Side-chain choices in a minibinder against an FeS cluster biogenesis protein

The surface covered by the binder combines a patch of aromatic and aliphatic side chains, loops with exposed backbone groups, and a cluster of acidic residues on strands. It belongs to an FeS cluster biogenesis domain-containing protein from Lactobacillaceae. The binder is a 77-residue minibinder with three helices, and it meets this surface mainly through the second and third.

Target sequence: MKLTVTDSANNVIQEKAVNNPIILLSYDDGVGPYSPHGLEALQIAFKIVLISKDMQKKDYDLPIESNIGTIYAKGYSKRFLGSNLKIDFNANYHLLTLSDDGETIEDNLQIEDYR

Starting binder sequence: SETLLERLERIYKRAKEKAPELTDEEREVAFNMLEAMLPRMRIVAARLEAGVRPSPEDEAAMHGTEKLIRQMKRFLQ

This is the structural model for those sequences.
């Protein structure tokens, strides 16, 4: 499993990722400290979550190697993902996207900062 | 021809068939999502069958169901 973050997507991410946070690729299913939406809010989605190095990441035990460093995901969310992940920026909609080999997984990949 | 509810019920059946091959955590996340969404969509489908115009909440549930079906197809491969 490998992740590519395009230059345009990384510009958006790094604008928010000041002071070198841990970056999570988080399946927001209502489970865990960084998944407040989930089914209750009908907002099941993948999100980018930013945390400080001292904050809990117990559930994020799947490391994903990327061109911008290691990004962590929930282990059980692996089956939603794939071998060749990409995070890109759709300039027309000003939205980040997540795909696997060109197949869209998330078309509105939001960034949430818990620091 | 196939309604959104029928698609969701078919995915639920596939998840039951796949369940022995999943880990405990994988079963928990899959069935928590499917078992929460099914009763919501049954209500929505009944309202649509009765000719009731979908509310913003109904439309959100339909959109969430489409997304869940897509996610579960990948999950159950």
């Amino acid at each position: 499993m490998k992740l590519t973050v395009t230059d345009s997507a990384n510009n958006v991410i790094q604008e928010k990722a000041v002071n070198n946070p841990i970056i999570l690729l988080s399946y927001d299913d209502g489970v865990g400290p960084y998944s407040p939406h989930g089914l209750e809010a009908l907002q099941i989605a993948f999100k980018i979550v930013l945390i400080s190095k001292d904050m809990q990441k117990k559930d994020y035990d799947l490391p994903i190697e990327s061109n911008i460093g290691t990004i962590y995901a929930k282990g059980y969310s692996k089956r939603f993902l794939g071998s060749n992940l990409k995070i890109d920026f759709n300039a027309n909609y000003h939205l980040l996207t997540l795909s696997d080999d060109g197949e869209t997984i998330e078309d509105n990949l939001q960034i949430e900062d818990y620091r | 021809s196939e309604t959104l509810l029928e698609r969701l019920e078919r995915i639920y059946k596939r998840a039951k068939e796949k369940a022995p091959e999943l880990t405990d955590e994988e079963r928990e996340v899959a069935f928590n999502m499917l078992e929460a969404m099914l009763p919501r969509m049954r209500i929505v489908a009944a309202r649509l069958e009765a000719g009731v115009r979908p509310s913003p909440e109904d439309e959100a549930a339909m959109h969430g169901t489409e997304k869940l079906i897509r996610q579960m197809k990948r999950f159950l491969q």

All structures and binding outcomes here are computed predictions, with no measured affinities behind them.

At the start, binder helix 2 lies across target Tyr27, Leu39, Leu42, Ile44, Tyr76 and Phe80. Helix 3 shares part of this patch and also reaches the target's acidic Asp100, Glu103 and Glu106, while several binder residues gather around target Arg79. Each design below is made from the best one so far, called the incumbent, and is compared with it. The starting binder is the first incumbent.

1. What does Lys67→Ala/Arg74→Leu do in helix 3? Predicted binding is much weaker. In the incumbent, binder Lys67 forms a salt bridge with target Glu106 and a hydrogen bond to the backbone of target Ile44. Binder Arg74 pairs with the target's Asp100 and Glu103, hydrogen-bonds to the backbone of its Phe80 and Leu81, and rests against its Ile105. Alanine and leucine side chains offer neither charge nor hydrogen bonds, which probably explains the loss. The variant cannot be placed reliably on the target, however, and the cost cannot be divided between the mutations. Neither is kept.

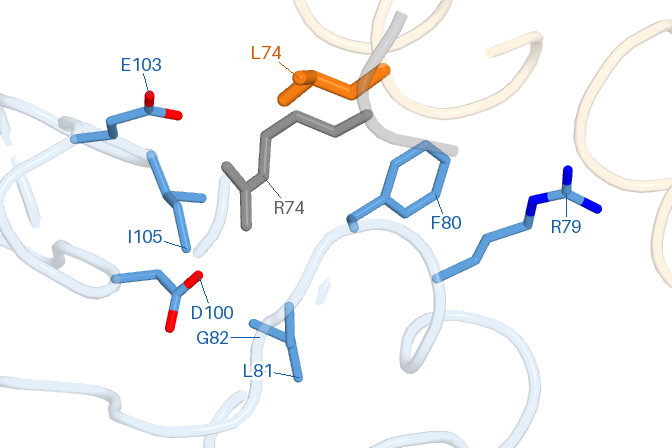
Arg74→Leu near target Phe80, Leu81, Asp100 and Glu103, with the old side chain in gray, the new one in orange and target residues in blue. Here and below, any dashes link polar atoms that lie close in one sampled model; the text counts only contacts that most of the models share.

2. How does Lys18→Tyr/Leu76→Val compare with the incumbent? It underperforms in silico. Binder Lys18, in helix 1, sits near the like charge of target Arg79, and binder Leu76, in helix 3, only grazes that arginine. Removing the lysine's charge might be expected to ease repulsion, but the pair brings no net benefit. Valine is less favorable in a helix than leucine, which could matter, although without a dependable model of the new complex the cause stays open. The starting binder remains the incumbent.

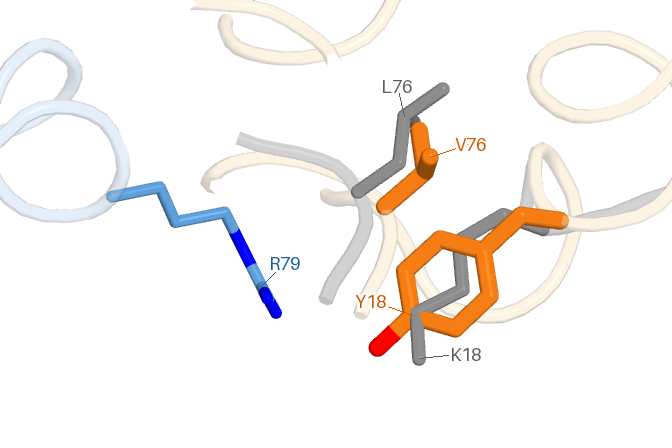
Lys18→Tyr/Leu76→Val, shown with target Arg79.

3. What happens with Lys18→Arg/Arg74→Lys? Computed binding goes down, although both binder positions keep their positive charge. Position 18 would still present a like charge to target Arg79. At position 74, lysine is shorter and lacks arginine's flat guanidinium group, which can donate hydrogen bonds in several directions, so it may be unable to span the target's acids and backbone together. This is only an inference, since two residues change and the variant's placement is uncertain. The incumbent stands.

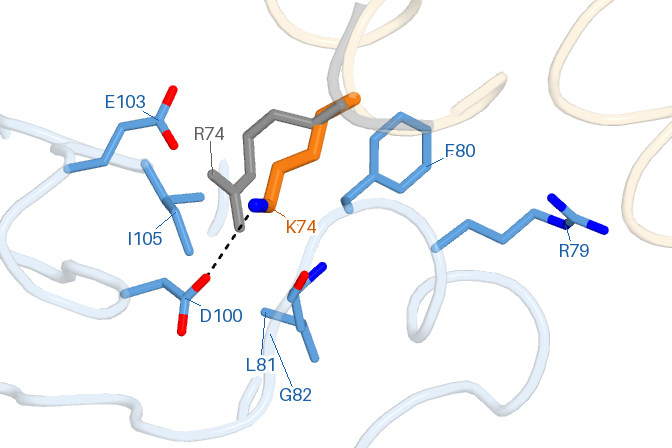
Arg74→Lys beside target Phe80, Leu81, Asp100, Glu103 and Ile105.

4. Where does Glu25→Arg/Val29→Ile leave the prediction? The modelled interaction is essentially unchanged. Both original helix 2 residues lie against target Tyr76. Binder Arg25 keeps that contact, adds a hydrogen bond to the tyrosine and forms a salt bridge with target Asp29, while the larger Ile29 reaches target Phe80 as well as Tyr76. Elsewhere, binder Arg74 settles against target Asp100, but binder Glu26 leaves Tyr76 and binder Gln71 loses its hydrogen bond and packing with target Tyr27. The gains and losses may simply cancel, and the mutations are not carried forward.

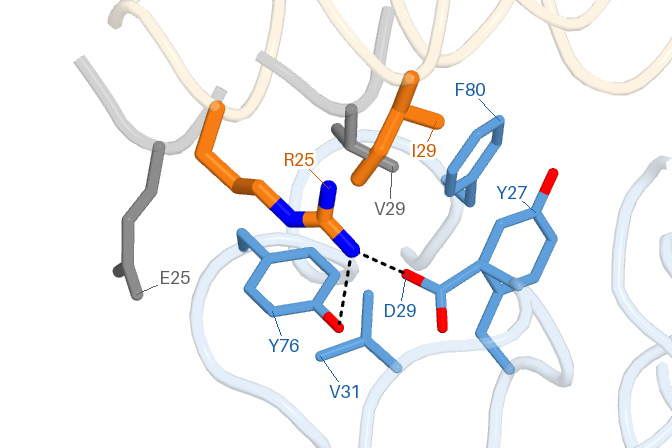
Glu25→Arg/Val29→Ile with target Tyr27, Asp29, Tyr76 and Phe80.

5. What is the effect of Met37→Phe/His63→Ala? Predicted binding is much stronger. Binder Met37, in helix 2, touches target Leu42, whereas Phe37 covers both Leu42 and Ile44 in the same target loop. A broad, rigid ring plausibly suits these aliphatic side chains better than a flexible methionine. Binder Gln71 also gains a hydrogen bond to the backbone of target Ile44. Position 63, in helix 3, makes no lasting contact with the target before or after, so the contacts point toward Phe37, but an indirect contribution from the helix-favoring alanine cannot be excluded. Both mutations pass into the new incumbent.

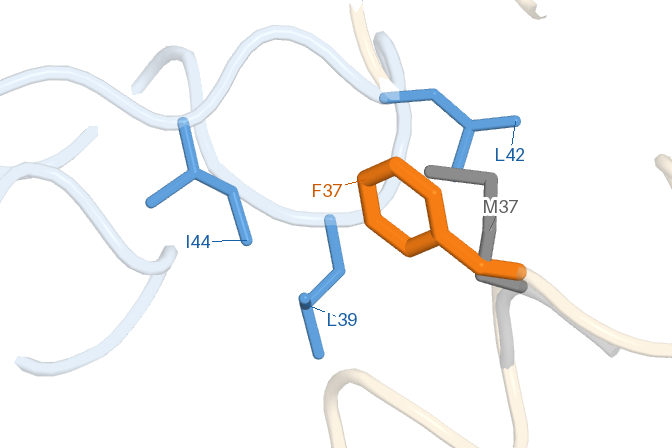
Met37→Phe next to target Leu39, Leu42 and Ile44.

6. How does Met33→Ile fare? It outperforms the incumbent in silico. Binder Met33, in helix 2, sits among the target's Tyr27, Leu39, Ile44 and Phe80. Ile33 stays against Tyr27, Leu39 and Ile44 but no longer reaches Phe80, so added contacts do not explain the gain. One possibility is that the compact, branched side chain fits this hydrophobic spot more snugly and gives up less freedom of motion on binding. Ile33 joins Phe37 and Ala63 in the new incumbent.

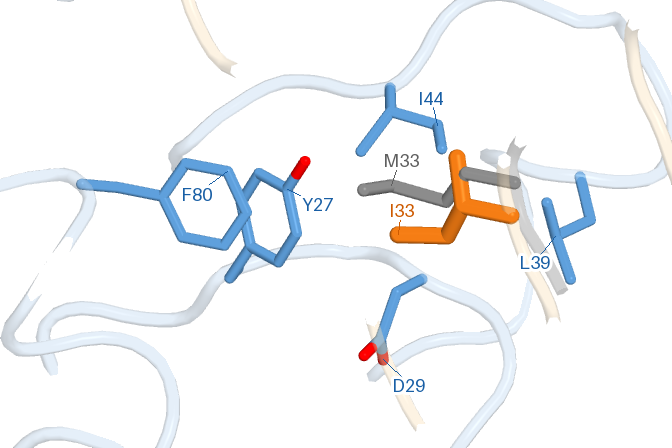
Met33→Ile among target Tyr27, Leu39, Ile44 and Phe80.

7. What follows from Arg74→Met? Computed binding goes down sharply. Binder Met74 leans on target Phe80, but gone are the salt bridges to target Asp100 and Glu103, the hydrogen bonds to the backbone of Phe80 and Leu81, and the contact with Ile105. A regained hydrogen bond from binder Lys67 to the backbone of target Ile44 does not compensate. This single mutation isolates position 74 and suggests that a long side chain is not enough without arginine's charged, hydrogen-bonding tip, a reading consistent with designs 1 and 3. Arg74 stays.

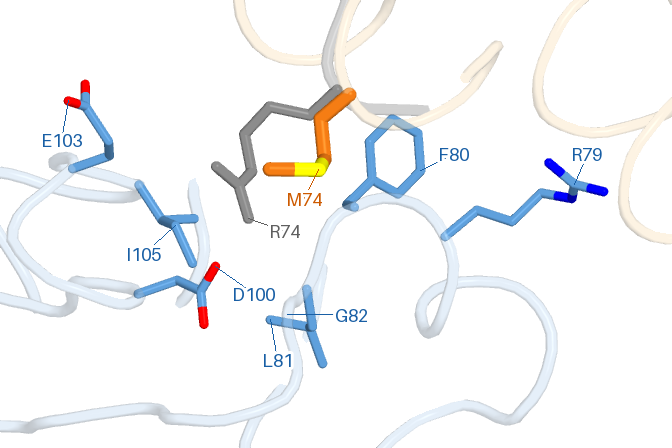
Arg74→Met with target Phe80, Leu81, Asp100, Glu103 and Ile105.

8. How does the binder respond to Phe37→Pro? The modelled interaction gets weaker. Pro37 still touches target Leu42 but no longer reaches Ile44. Other contacts shift too: binder Arg40 leaves target Leu42, binder Ala60 loses its backbone hydrogen bond to target Gln43, and binder Gln71 no longer rests on target Tyr27. New packing by binder Val29, Ile33 and Arg74 does not make up the difference. Proline is smaller than phenylalanine and lacks the backbone NH that a helix uses, so it may both uncover the target loop and distort helix 2. The incumbent keeps Phe37.

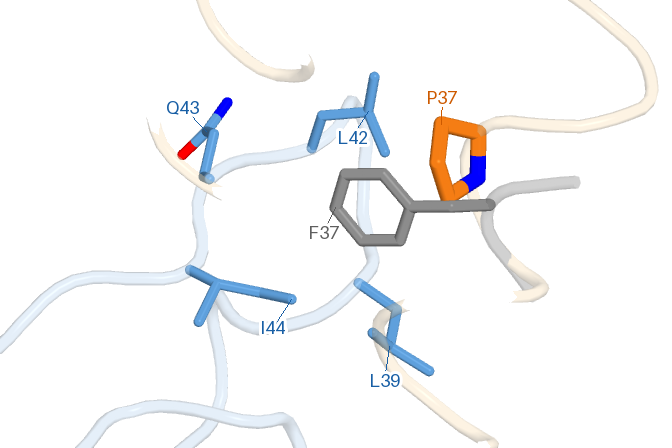
Phe37→Pro beside target Leu39, Leu42, Gln43 and Ile44.

9. What comes of Ile33→Met/Gly64→Arg? This design is a far poorer predicted binder. Met33 recovers its contact with target Phe80 but misses Leu39. In helix 3, binder Gly64 only brushes target Leu42 and Gln43, whereas Arg64 presses against them and hydrogen-bonds to the backbone of target Ala41. Although some contacts form elsewhere, binder Ala60 loses its bond to target Gln43, and binder Gln71 trades the backbone of target Ile44 for that of Ile105. Met33 alone would merely undo design 6, so the larger drop suggests an added cost from Arg64, perhaps because its bulk displaces the helix. Both mutations are dropped.

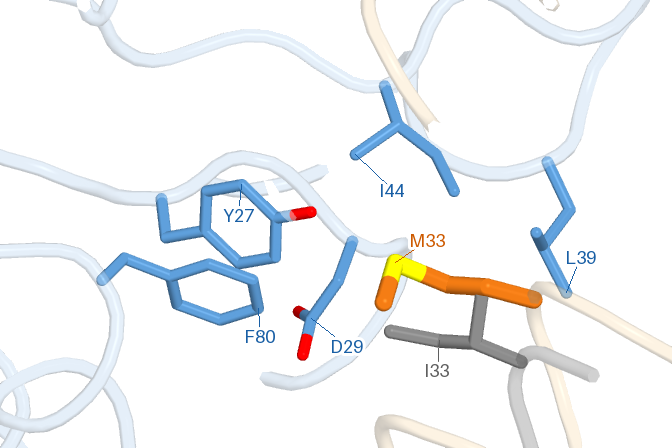
Ile33→Met with target Tyr27, Leu39, Ile44 and Phe80.

10. What difference does Ile33→His make? The modelled interaction gets much weaker. Binder His33 touches target Tyr27, Leu39 and Ile44, as isoleucine does, and reaches Asp29 as well. Meanwhile binder Glu26 parts from target Tyr76, and binder Ala60 and Gln71 lose their hydrogen bonds to the target loop at Gln43 and Ile44. Burying a polar ring among mostly hydrophobic neighbors probably carries a desolvation cost, and its flat shape may fit poorly. Ile33 is retained.

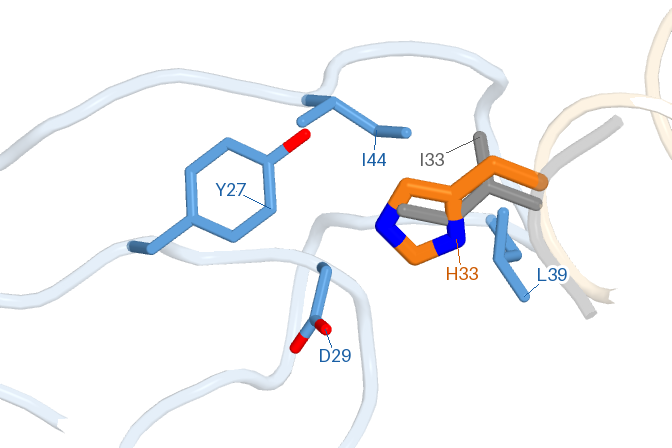
Ile33→His among target Tyr27, Asp29, Leu39 and Ile44.

11. How does Glu49→Ala/Asp58→Glu turn out? Computed binding stays about level. Neither binder position 49, in helix 2, nor position 58, in helix 3, has a persistent contact with the target in either version. Removing one charge and lengthening another acidic side chain apparently matters little away from the interface. The incumbent is unchanged.

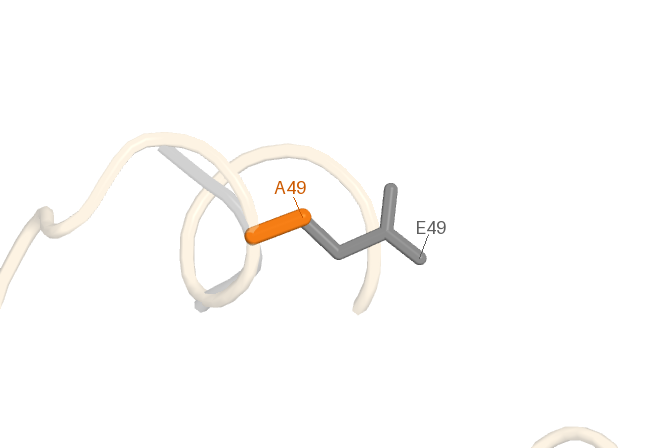
Glu49→Ala on the binder, with no target residue near enough to be drawn.

12. What does Glu26→Arg/Val29→Glu do in helix 2? The design underperforms by a wide margin in silico. In the incumbent, binder Glu26 lies against target Tyr76 and Arg79, and binder Val29 against Tyr76. No trustworthy arrangement emerges for the variant, so its contacts are unknown. In the old arrangement, Arg26 would bring a positive charge toward target Arg79, and Glu29 would put a carboxylate where a nonpolar group meets an aromatic ring. Either could be costly, and neither is kept.

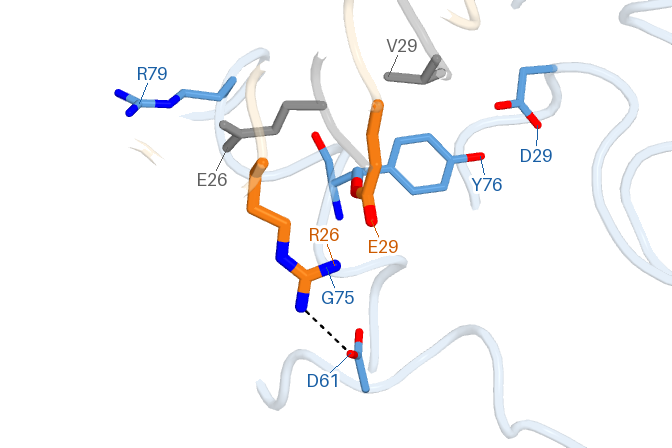
Glu26→Arg/Val29→Glu, shown with target Asp29, Tyr76 and Arg79.

13. Where does Phe37→Trp/Lys67→Arg stand against the incumbent? Predicted binding is far weaker. Binder Trp37 keeps the contacts with target Leu42 and Ile44 and adds Leu39, while binder Arg67 keeps the salt bridge with target Glu106 and adds Asp107. Only the packing of binder Glu26 against target Tyr76 is lost, so the contacts do not readily explain so large a drop. The bulkier side chains might strain the fit, but neither mutation can be singled out. Phe37 and Lys67 remain.

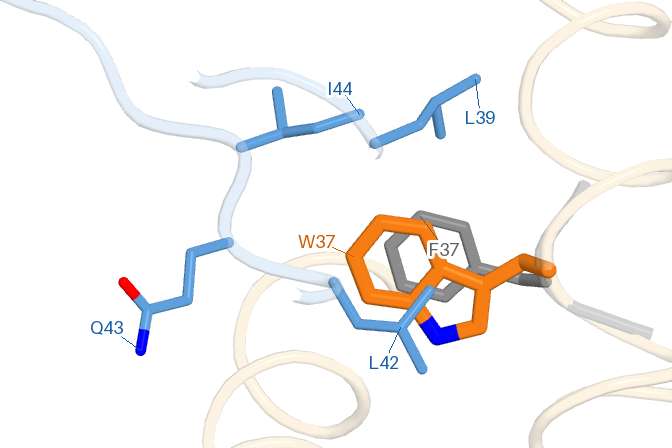
Phe37→Trp next to target Leu39, Leu42, Gln43 and Ile44.

14. What happens with Gln71→Met/Met72→Trp in helix 3? Computed binding falls steeply. Binder Gln71 nestles against target Tyr27 and Phe80 and hydrogen-bonds to Tyr27 and the backbone of Ile44. Met71 contacts target Phe46 and Phe80 but makes neither bond. Binder Trp72 touches Phe80, just as Met72 does. Elsewhere, binder Ala36 meets target Leu39 and binder Ala60 loses its bond to target Gln43. Loss of the glutamine's polar anchoring is a plausible cause, though crowding by tryptophan could contribute. The incumbent holds.

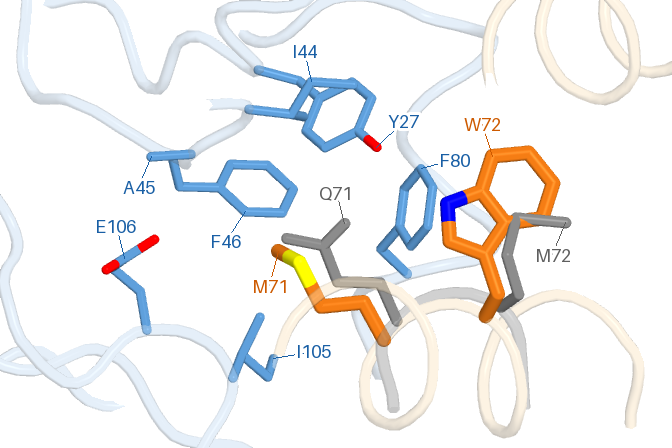
Gln71→Met/Met72→Trp with target Tyr27, Ile44, Phe46 and Phe80.

15. How does Phe75→Trp compare? It gives a much poorer predicted binder. Both versions of this helix 3 residue lie against target Arg79 and Phe80 and make a backbone hydrogen bond to Arg79, so the contacts offer no explanation. Because nothing else is mutated, the loss does belong to this substitution, and the larger indole ring may fit awkwardly in a space that accommodates phenylalanine. Phe75 stays.

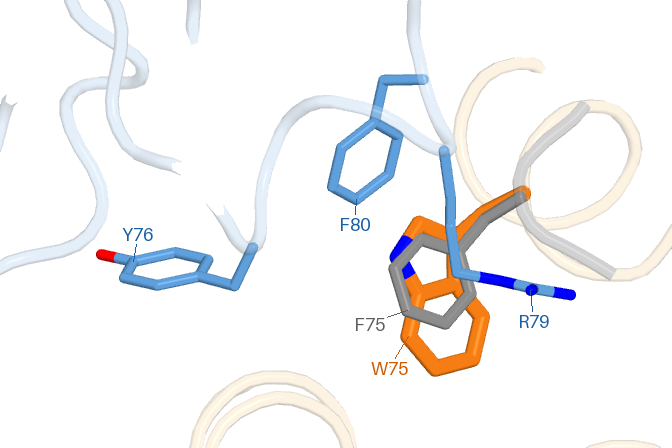
Phe75→Trp beside target Tyr76, Arg79 and Phe80.

16. What is the effect of Glu26→Arg/Arg74→Asn? The modelled interaction gets far weaker, and the binder has no well-defined position on the target. Asparagine is neutral and probably too short to replace binder Arg74 between the target's Asp100 and Glu103 and its backbone at Phe80 and Leu81. Binder Arg26 would again face the like charge of target Arg79. Design 7 shows that replacing Arg74 can be enough for a large loss, while Glu26→Arg is never tested alone. Neither mutation is adopted.

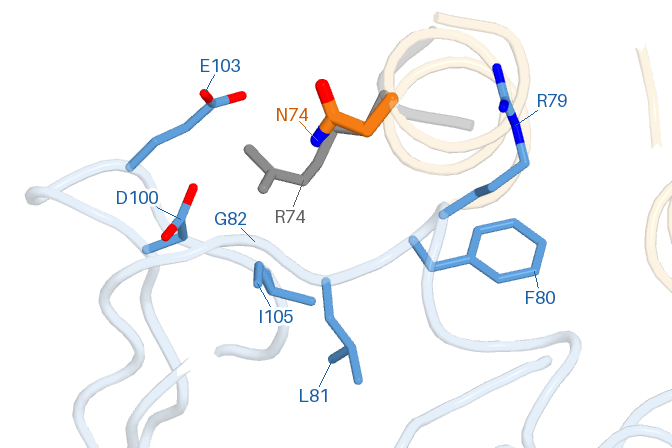
Arg74→Asn, with the variant laid onto the earlier design's pose, near target Phe80, Leu81, Asp100 and Glu103.

The best predicted binder overall is design 6, which carries Met33→Ile/Met37→Phe/His63→Ala and far outperforms the starting binder in silico. Its interface is modelled with confidence.

Final binder sequence: SETLLERLERIYKRAKEKAPELTDEEREVAFNILEAFLPRMRIVAARLEAGVRPSPEDEAAMAGTEKLIRQMKRFLQ

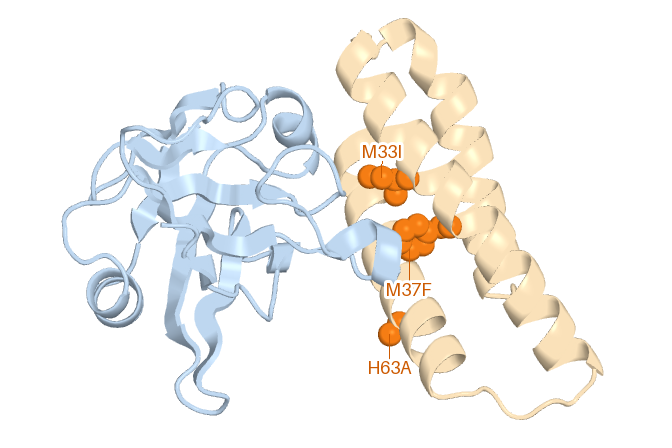
The whole final complex, with the target in pale blue, the binder in pale orange and the side chains changed by Met33→Ile/Met37→Phe/His63→Ala as orange spheres.

For this target, the predictions favor closely fitted hydrophobic side chains on binder helix 2. Isoleucine is the best residue tried at position 33, against target Tyr27, Leu39 and Ile44, and the best design has phenylalanine at 37, over target Leu42 and Ile44. On helix 3 they favor arginine at 74, linking target Asp100 and Glu103 to the nearby backbone, and phenylalanine rather than tryptophan at 75, against target Arg79 and Phe80.

Evidence from paired mutations is less certain, but it supports keeping binder Gln71 for its hydrogen bonds to target Tyr27 and Ile44, Lys67 opposite target Glu106, Glu26 and Val29 beside target Tyr76, and the small Gly64 next to the target loop. The predictions argue against polar histidine at 33, proline at 37 and an uncharged residue at 74. They also caution against enlarging a side chain merely to add contacts, since this surface appears to reward fit and matching chemistry more than bulk.